# Mutational analysis of a nanobody designed against PhnB

The starting design is a 117-residue nanobody modelled against the PhnB protein of Gracilibacillus. Each chain is numbered sequentially, without an antibody numbering scheme.

Target sequence: MRITPYISFDGKCEEAFLEYQRIFGGKIVTMLKYRDSPMVKEVDPDSHNRIIHASLQINDFILAGADTLHGNYKKPQGVFVILNFPEQLTAKKVFDSLSDGGEVLLPFEETFWSTGYGILVDRFGVPWKINCD

Starting nanobody: QVQLVESGGGLVQAGDSLRLSCAASGRTDSILLAGWFRQAPGKERERVASIHIFLGETDYADSVKGRFTISRDNAKRTLYLQMNTLKPEDTAVYYCAALDIGLNLYWGQGTQVTVSS

Predicted starting complex, target first:
Amino acid sequence: MRITPYISFDGKCEEAFLEYQRIFGGKIVTMLKYRDSPMVKEVDPDSHNRIIHASLQINDFILAGADTLHGNYKKPQGVFVILNFPEQLTAKKVFDSLSDGGEVLLPFEETFWSTGYGILVDRFGVPWKINCD
Amino acid sequence: QVQLVESGGGLVQAGDSLRLSCAASGRTDSILLAGWFRQAPGKERERVASIHIFLGETDYADSVKGRFTISRDNAKRTLYLQMNTLKPEDTAVYYCAALDIGLNLYWGQGTQVTVSS
């Protein structure tokens, strides 16, 4: 059994996955655009650059996502992706990078139960929790 | 390899409803998109409705919005198209199609829908 976060975007999936690769490292295994599919002529030109499917492999984990088509996007709500780090400085760097252009819901700070914890929504609308234990 | 088999077509009158079925077999675990296309005589094939397998997002051509509904039953590996308030201009051969992660596009054999006025 494997668990993979699958995230929707509104035309920003490629940009988001390139940014996640820059921040987290790893390898983009899949990045498929509508323009490169055999159905390109049957797809609205405004959607040609949208992503059918993307995946980023980070060690043994996969993050995946796709772009919705026009008018179908809904911002993620009620779910967070939690990143756990063994080192506070690494966690802080990731928190700051992900929050750039986004919204900080809880600043990354030490608590009585964690050496660093913070909550954010990144500039692509994805909600994250960053924890250092 | 994926095999797709449509059923449910026929001759109906304007205003009637039909439900098309598309049974899938083979290696379906890598399918990203599935949908319905149609081709009227002398016209180019057009997309009618689609569903993104991972997002669950549905999308419709403007000409069928509000009248047609795409759905799926994962346990039966079956895609459906519910066609309500049919019009003579809906007359076409309807095809089920699926796109896998390798960008291979699979087609069914098609099922004829004829709507008389």
């Amino acid at each position: 059994m494997r668990i993979t976060p699958y995230i929707s975007f509104d035309g920003k999936c490629e940009e988001a996955f390139l940014e996640y690769q820059r921040i987290f490292g790893g390898k983009i295994v899949t990045m498929l655009k509508y323009r490169d599919s055999p159905m390109v002529k049957e797809v609205d030109p405004d959607s040609h650059n949208r992503i059918i499917h993307a995946s980023l492999q980070i060690n043994d984990f996969i993050l995946a996502g796709a772009d919705t088509l026009h008018g179908n996007y809904k911002k993620p709500q009620g779910v967070f992706v939690i990143l756990n780090f063994p080192e506070q400085l690494t966690a802080k760097k990731v928190f700051d990078s992900l929050s750039d252009g986004g919204e900080v819901l809880l600043p990354f700070e030490e608590t009585f139960w964690s050496t660093g914890y913070g909550i954010l929504v990144d500039r692509f609308g994805v909600p994250w929790k960053i924890n250092c234990d | 390899q994926v095999q797709l088999v449509e059923s449910g077509g026929g001759l109906v009158q304007a205003g009637d409803s039909l439900r098309l079925s598309c049974a899938a077999s083979g290696r379906t675990d890598s399918i990203l998109l599935a949908g319905w296309f149609r081709q009227a005589p002398g016209k180019e094939r057009e997309r009618v409705a689609s569903i993104h397998i991972f997002l669950g997002e549905t999308d419709y051509a403007d000409s069928v919005k509000g009248r047609f509904t795409i759905s799926r039953d994962n346990a039966k590996r079956t895609l459906y198209l519910q066609m309500n308030t049919l019009k003579p201009e809906d007359t076409a051969v309807y095809y089920c199609a699926a796109l896998d992660i390798g960008l291979n596009l699979y087609w069914g054999q098609g099922t004829q829908v004829t709507v008389s006025s």

The binder's CDR2 lies across the target's strands, with His52, Phe54 and Leu55 around target Tyr6, while binder Glu57 and Thr58 reach the loop bearing target Asn72. In CDR1, binder Leu32 and Leu33 flank target Ile52. CDR3 extends from target His53 to Pro38, and the binder's framework Phe37 meets target Glu42.

All structures and outcomes here are computed rather than measured, and each effect reflects a comparison of predicted interfaces. Every variant is built on, and judged against, the best design so far, called the incumbent.

## 1. L32Y+H52M

Binder Leu32 rests against target Ile52 and His53, while binder His52 touches target Tyr6 and Ala66 and hydrogen-bonds to the Ile52 backbone. The variant ranks far lower, and no reliable binding arrangement emerges. Tyrosine may crowd the site, and methionine cannot replace the histidine's hydrogen bond, but the two effects are not separable.

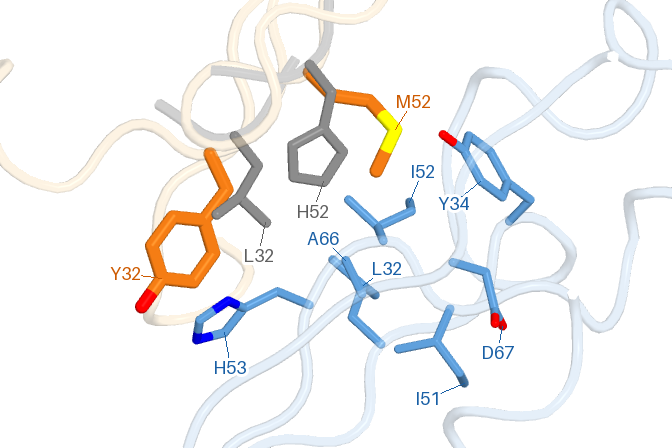
H52M and L32Y near target Ile52, His53 and Ala66, with old side chains gray, new ones orange and target residues blue. The close-ups each come from a single predicted structure, whose polar contacts are dashed; the discussion ignores those that don't recur across predictions.

## 2. E57D

Binder Glu57 contacts target Thr68, Leu69 and Asn72, hydrogen-bonding to Asn72 and the Leu69 backbone. Predicted binding is stronger with aspartate, and this variant becomes the incumbent. The shorter acid still touches Thr68 and Asn72 but shows neither hydrogen bond in this model, so the contacts do not explain the gain.

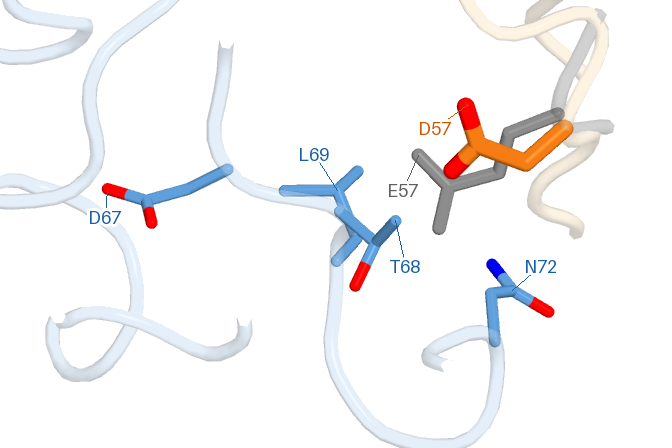
E57D beside target Thr68, Leu69 and Asn72.

## 3. L55Y

Binder Leu55 nestles among target Tyr6, Ser8, Ala66 and Thr68. Tyrosine makes a far poorer predicted binder, whose placement is uncertain. Its long, rigid side chain probably does not fit this spot on the strands.

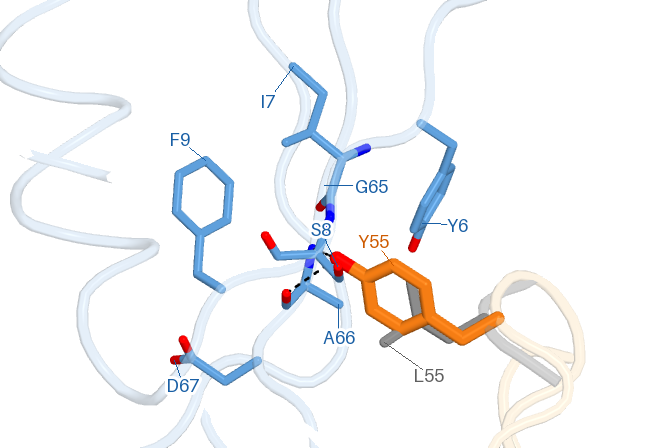
L55Y among target Tyr6, Ser8 and Ala66.

## 4. L32V

Valine shortens binder Leu32, which lies against target Ile52 and His53. The variant ranks lower. Val32 keeps both partners and binder Leu105 gains target Met39, but binder His52 loses target Tyr6 and Ala66. Leucine's shape may help seat the neighbouring CDR2.

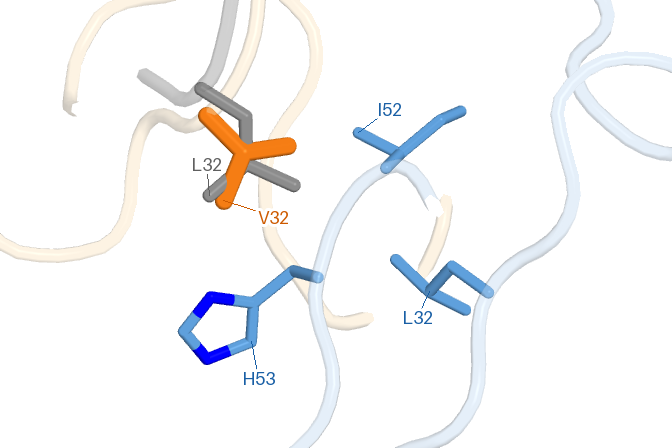
L32V beside target Leu32, Ile52 and His53.

## 5. L55M+D57L+L103Y

Binder Leu55 occupies the site by target Tyr6, binder Asp57 meets target Thr68 and Asn72, and binder Leu103 touches target Leu32 and Ser37. Predicted binding is much weaker, with no dependable pose. Lost branching, lost charge or added bulk could each be responsible.

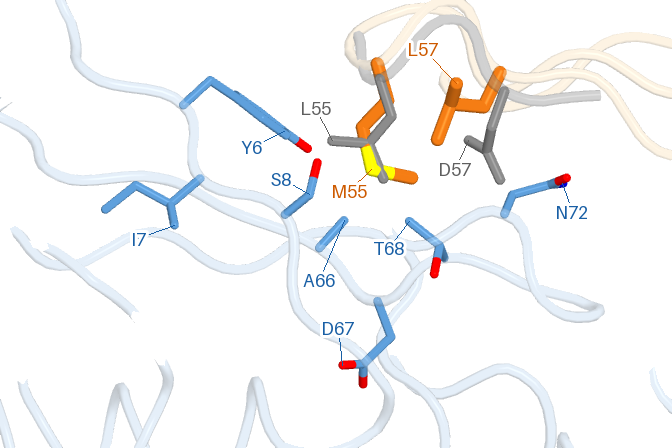
L55M and D57L near target Tyr6, Thr68 and Asn72.

## 6. L32F+F54L+L105P

In the incumbent, binder Leu32 contacts target Ile52 and His53, binder Phe54 target Tyr6, and binder Leu105 target Pro38. This combination ranks far lower and cannot be placed with confidence. A ring at binder position 32 may be too bulky, although proline could equally distort CDR3.

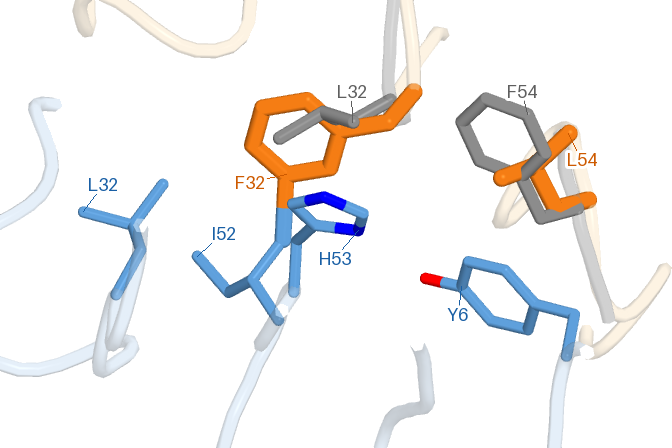
L32F and F54L near target Tyr6, Ile52 and His53.

## 7. L55H+I101N

Polar residues replace binder Leu55, in the site by target Tyr6, and binder Ile101, against target Thr30 and His53. The result is a much poorer predicted binder. His55 retains only Thr68, Asn101 makes no consistent contact, and binder His52 loses target Ala66. Both mutations plausibly sacrifice hydrophobic burial.

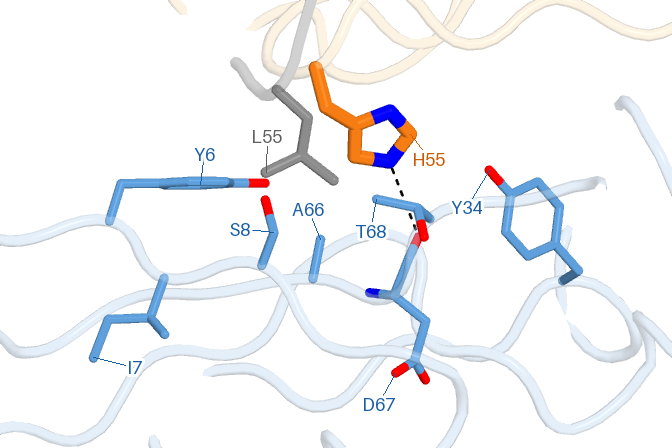
L55H near target Tyr6, Ala66 and Thr68.

## 8. L33F+D57F

Binder Leu33 touches target Tyr34 and Ile52, and binder Asp57 touches target Thr68 and Asn72. With both changed to phenylalanine, predicted binding weakens. Phe33 loses Ile52, while Phe57 adds target Leu69. Binder Thr58 loses its backbone hydrogen bond to Asn72, and binder Arg45 its salt bridge to target Glu42, suggesting that the rings shift the nanobody.

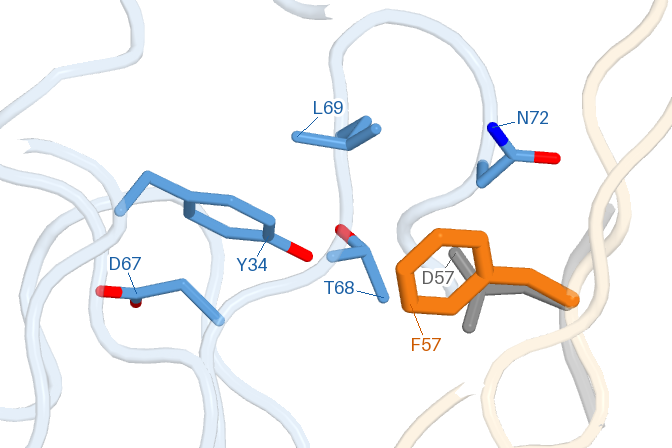
L33F's partner mutation D57F beside target Thr68, Leu69 and Asn72.

## 9. L32P+L55F

The mutated binder leucines cover target Ile52 and His53 (position 32) and Tyr6, Ser8, Ala66 and Thr68 (position 55). The pair ranks far lower. Both replacements keep those partners, yet binder Phe37 and Arg45 lose target Glu42, and binder His52 loses Ala66. Preserved local contacts may thus conceal a poorer overall fit.

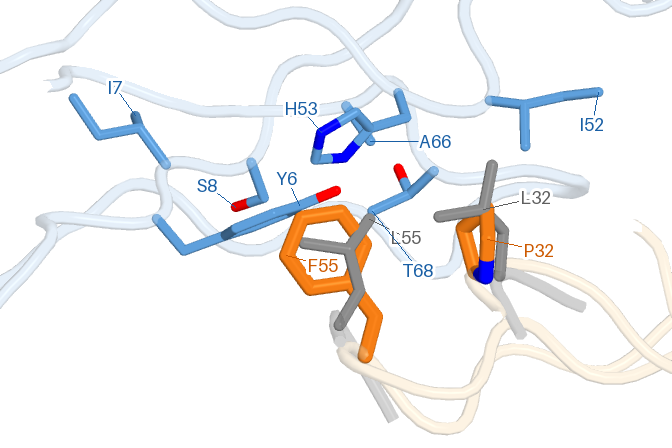
L55F and L32P near target Tyr6, Ala66, Ile52 and His53.

## 10. L32T+L55N+I101Q

Polar side chains replace binder Leu32 and Ile101, both against target His53, and binder Leu55, beside target Tyr6. Predicted binding falls sharply. Thr32 and Gln101 touch only His53, and Asn55 exchanges its packing for a hydrogen bond to the backbone of target Asp67. That bond seems poor compensation for the nonpolar contact lost across these sites.

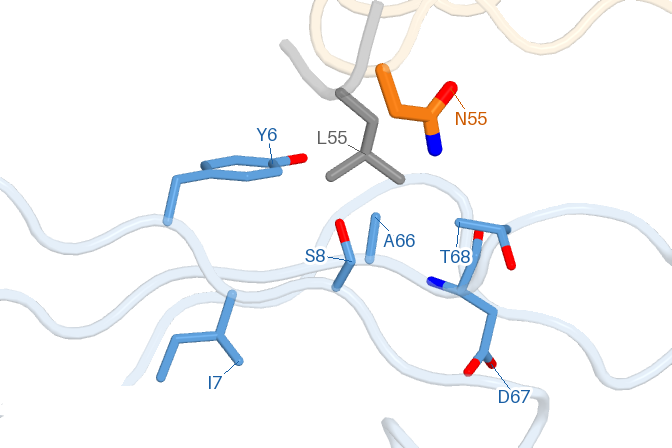
L55N near target Tyr6, Ala66 and Asp67.

## 11. D57R+D59G+L103V

Binder Asp57 touches target Thr68 and Asn72, binder Asp59 target Leu69, and binder Leu103 target Leu32 and Ser37. The variant is a far poorer predicted binder, without a trustworthy pose. Charge reversal, backbone flexibility and shorter reach are all possible causes.

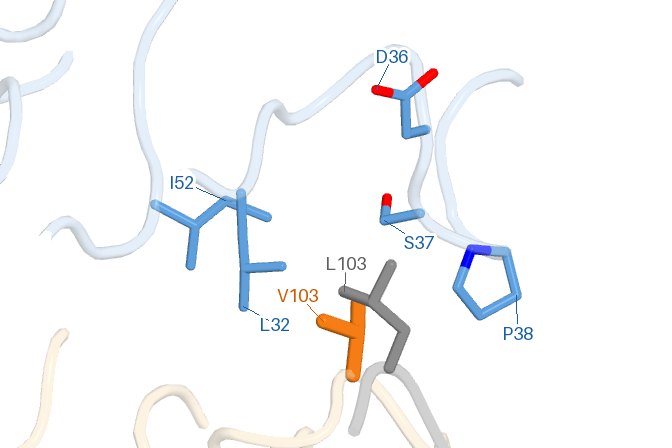
L103V, overlaid on the incumbent's pose, near target Leu32, Ser37 and Ile52.

## 12. L55I

Binder Leu55, surrounded by target Tyr6, Ser8, Ala66 and Thr68, becomes its isomer. The ranking is essentially unchanged, and the incumbent stays. Ile55 keeps the same partners, though binder Arg45 loses its salt bridge. The site appears to accept either branched aliphatic residue.

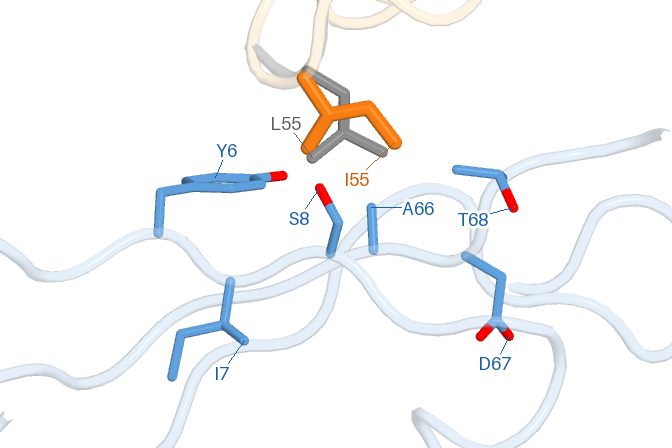
L55I among target Tyr6, Ser8, Ala66 and Thr68.

## 13. F54H

Binder Phe54 leans on target Tyr6. Histidine leaves predicted binding about the same and is not retained. It keeps the Tyr6 contact, so a smaller, more polar ring seems sufficient.

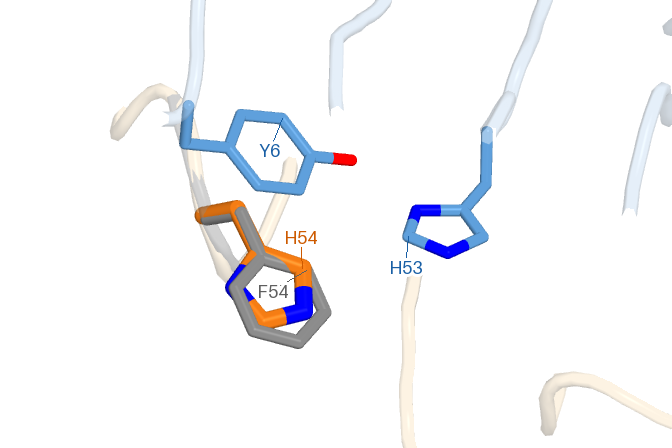
F54H beside target Tyr6 and His53.

## 14. F54H+L103M

The mutation facing target Tyr6 returns, joined by one at binder Leu103, which touches target Leu32 and Ser37. This variant ranks higher and becomes the incumbent. His54 keeps Tyr6, while Met103 adds target Asp36 and Ile52 to its contacts. Since F54H alone is neutral, the gain probably comes from methionine's longer, flexible reach.

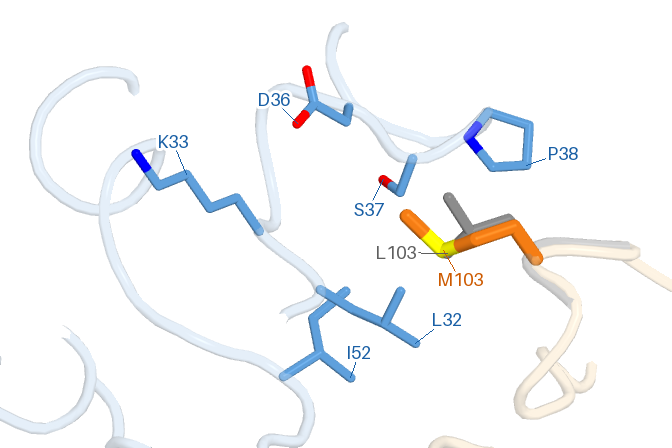
L103M among target Leu32, Asp36, Ser37 and Ile52.

## 15. L32M+T58D

Binder Leu32 meets target Ile52 and His53, and the backbone of binder Thr58 hydrogen-bonds to target Asn72. Predicted binding is weaker. Met32 adds target Leu32 and Asp58 keeps the backbone bond, but binder Asp57 loses target Thr68 and the hydrogen bonds it makes in the current incumbent. Adjacent acids may unsettle CDR2, though methionine could also contribute.

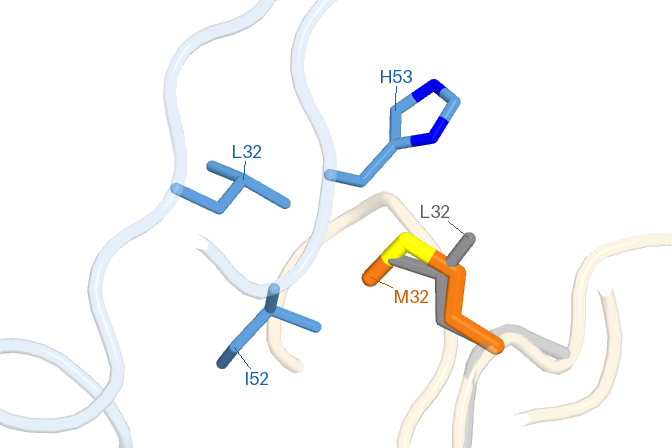
L32M beside target Leu32, Ile52 and His53.

## 16. D57E+D59Y

Binder Asp57 hydrogen-bonds to target Asn72 and the Leu69 backbone, and binder Asp59 touches Leu69. The variant ranks about level with the incumbent, which stands. Glu57 keeps both bonds and, like Tyr59, lies against Leu69. Binder Arg47 gains target Met39, but binder His52 and Thr58 lose contacts, so the changes may cancel.

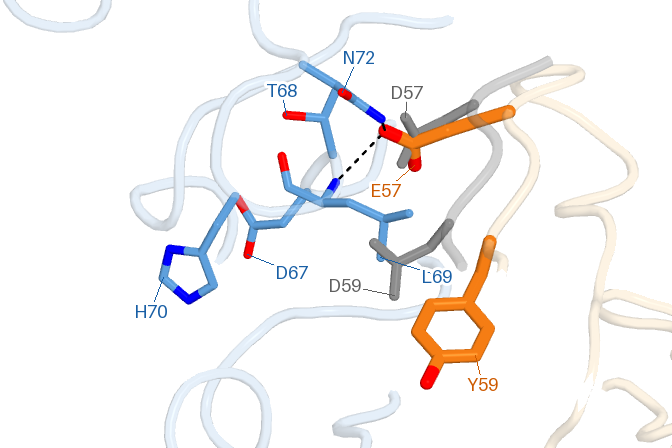
D57E and D59Y near target Thr68, Leu69 and Asn72.

## 17. G56D+T58K+L105M

Binder Gly56 has no consistent partner, binder Thr58 bonds to target Asn72 through its backbone, and binder Leu105 touches target Pro38. Together the mutations give a better predicted binder and a new incumbent. Asp56 remains unengaged, Lys58 keeps the backbone bond, and Met105 reaches both Pro38 and target Met39. The extra nonpolar contact may help, but no mutation can be credited individually.

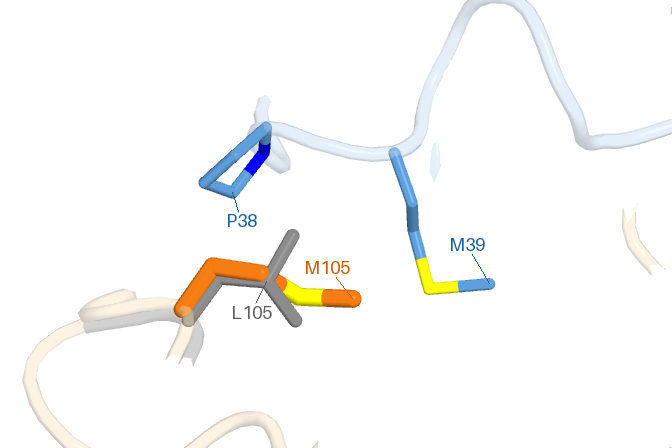
L105M beside target Pro38 and Met39.

## 18. L32G+I101V

Binder Leu32 covers target Ile52 and His53, and binder Ile101 also touches His53. With both trimmed, the design ranks far lower. Val101 retains His53, but Gly32 has no lasting contact, and binder Leu33 loses target Tyr34 and Ile52. Removing the leucine side chain likely loosens CDR1.

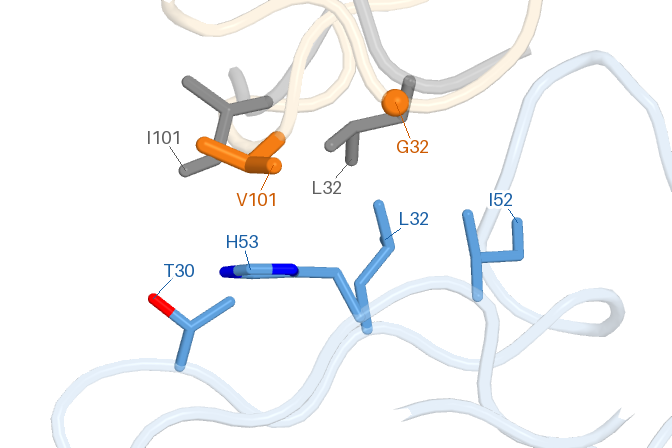
I101V and L32G near target Thr30, Ile52 and His53.

## The final design and what the target favors

The best design is variant 17, carrying F54H+G56D+E57D+T58K+L103M+L105M. It ranks far higher than the start, and its interface is predicted with confidence.

Final nanobody: QVQLVESGGGLVQAGDSLRLSCAASGRTDSILLAGWFRQAPGKERERVASIHIHLDDKDYADSVKGRFTISRDNAKRTLYLQMNTLKPEDTAVYYCAALDIGMNMYWGQGTQVTVSS

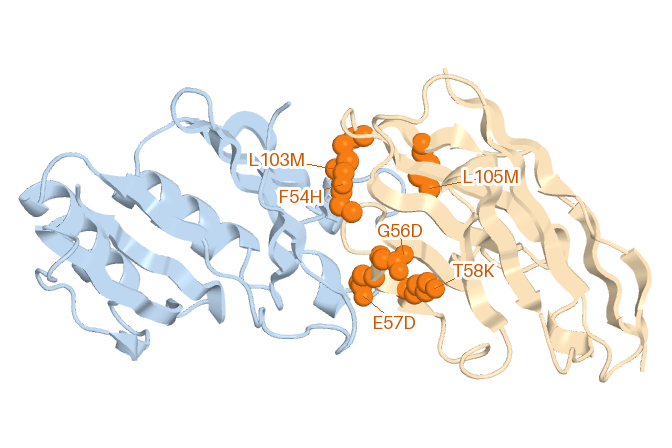
The final complex, with the target pale blue, the binder pale orange and side chains that differ from the start as orange spheres.

The predictions favor well-fitted aliphatic side chains over the target's strands. Binder position 32, against target Ile52 and His53, prefers leucine: every variant replacing it ranks lower, although only valine is tested alone. Binder position 55, between target Tyr6 and Ala66, accepts leucine or isoleucine, and position 54 accepts phenylalanine or histidine. Binder Leu33, His52 and Ile101 are best retained, though their mutations appear only in combinations.

Around target Asp36 to Met39, the models favor flexible nonpolar reach, with methionine at binder position 103 and, less certainly, 105. The loop from target Thr68 to Asn72 suits an acid at binder position 57, preferably aspartate, alongside a backbone hydrogen bond from position 58. In the final model, framework Phe37, Arg45 and Arg47 also engage target Glu42.

The predictions argue against tyrosine at binder position 55 and a shortened side chain at 32. More tentatively, they disfavor rings at 32, polar replacements at 32, 55 or 101, and loss of the acid at 57.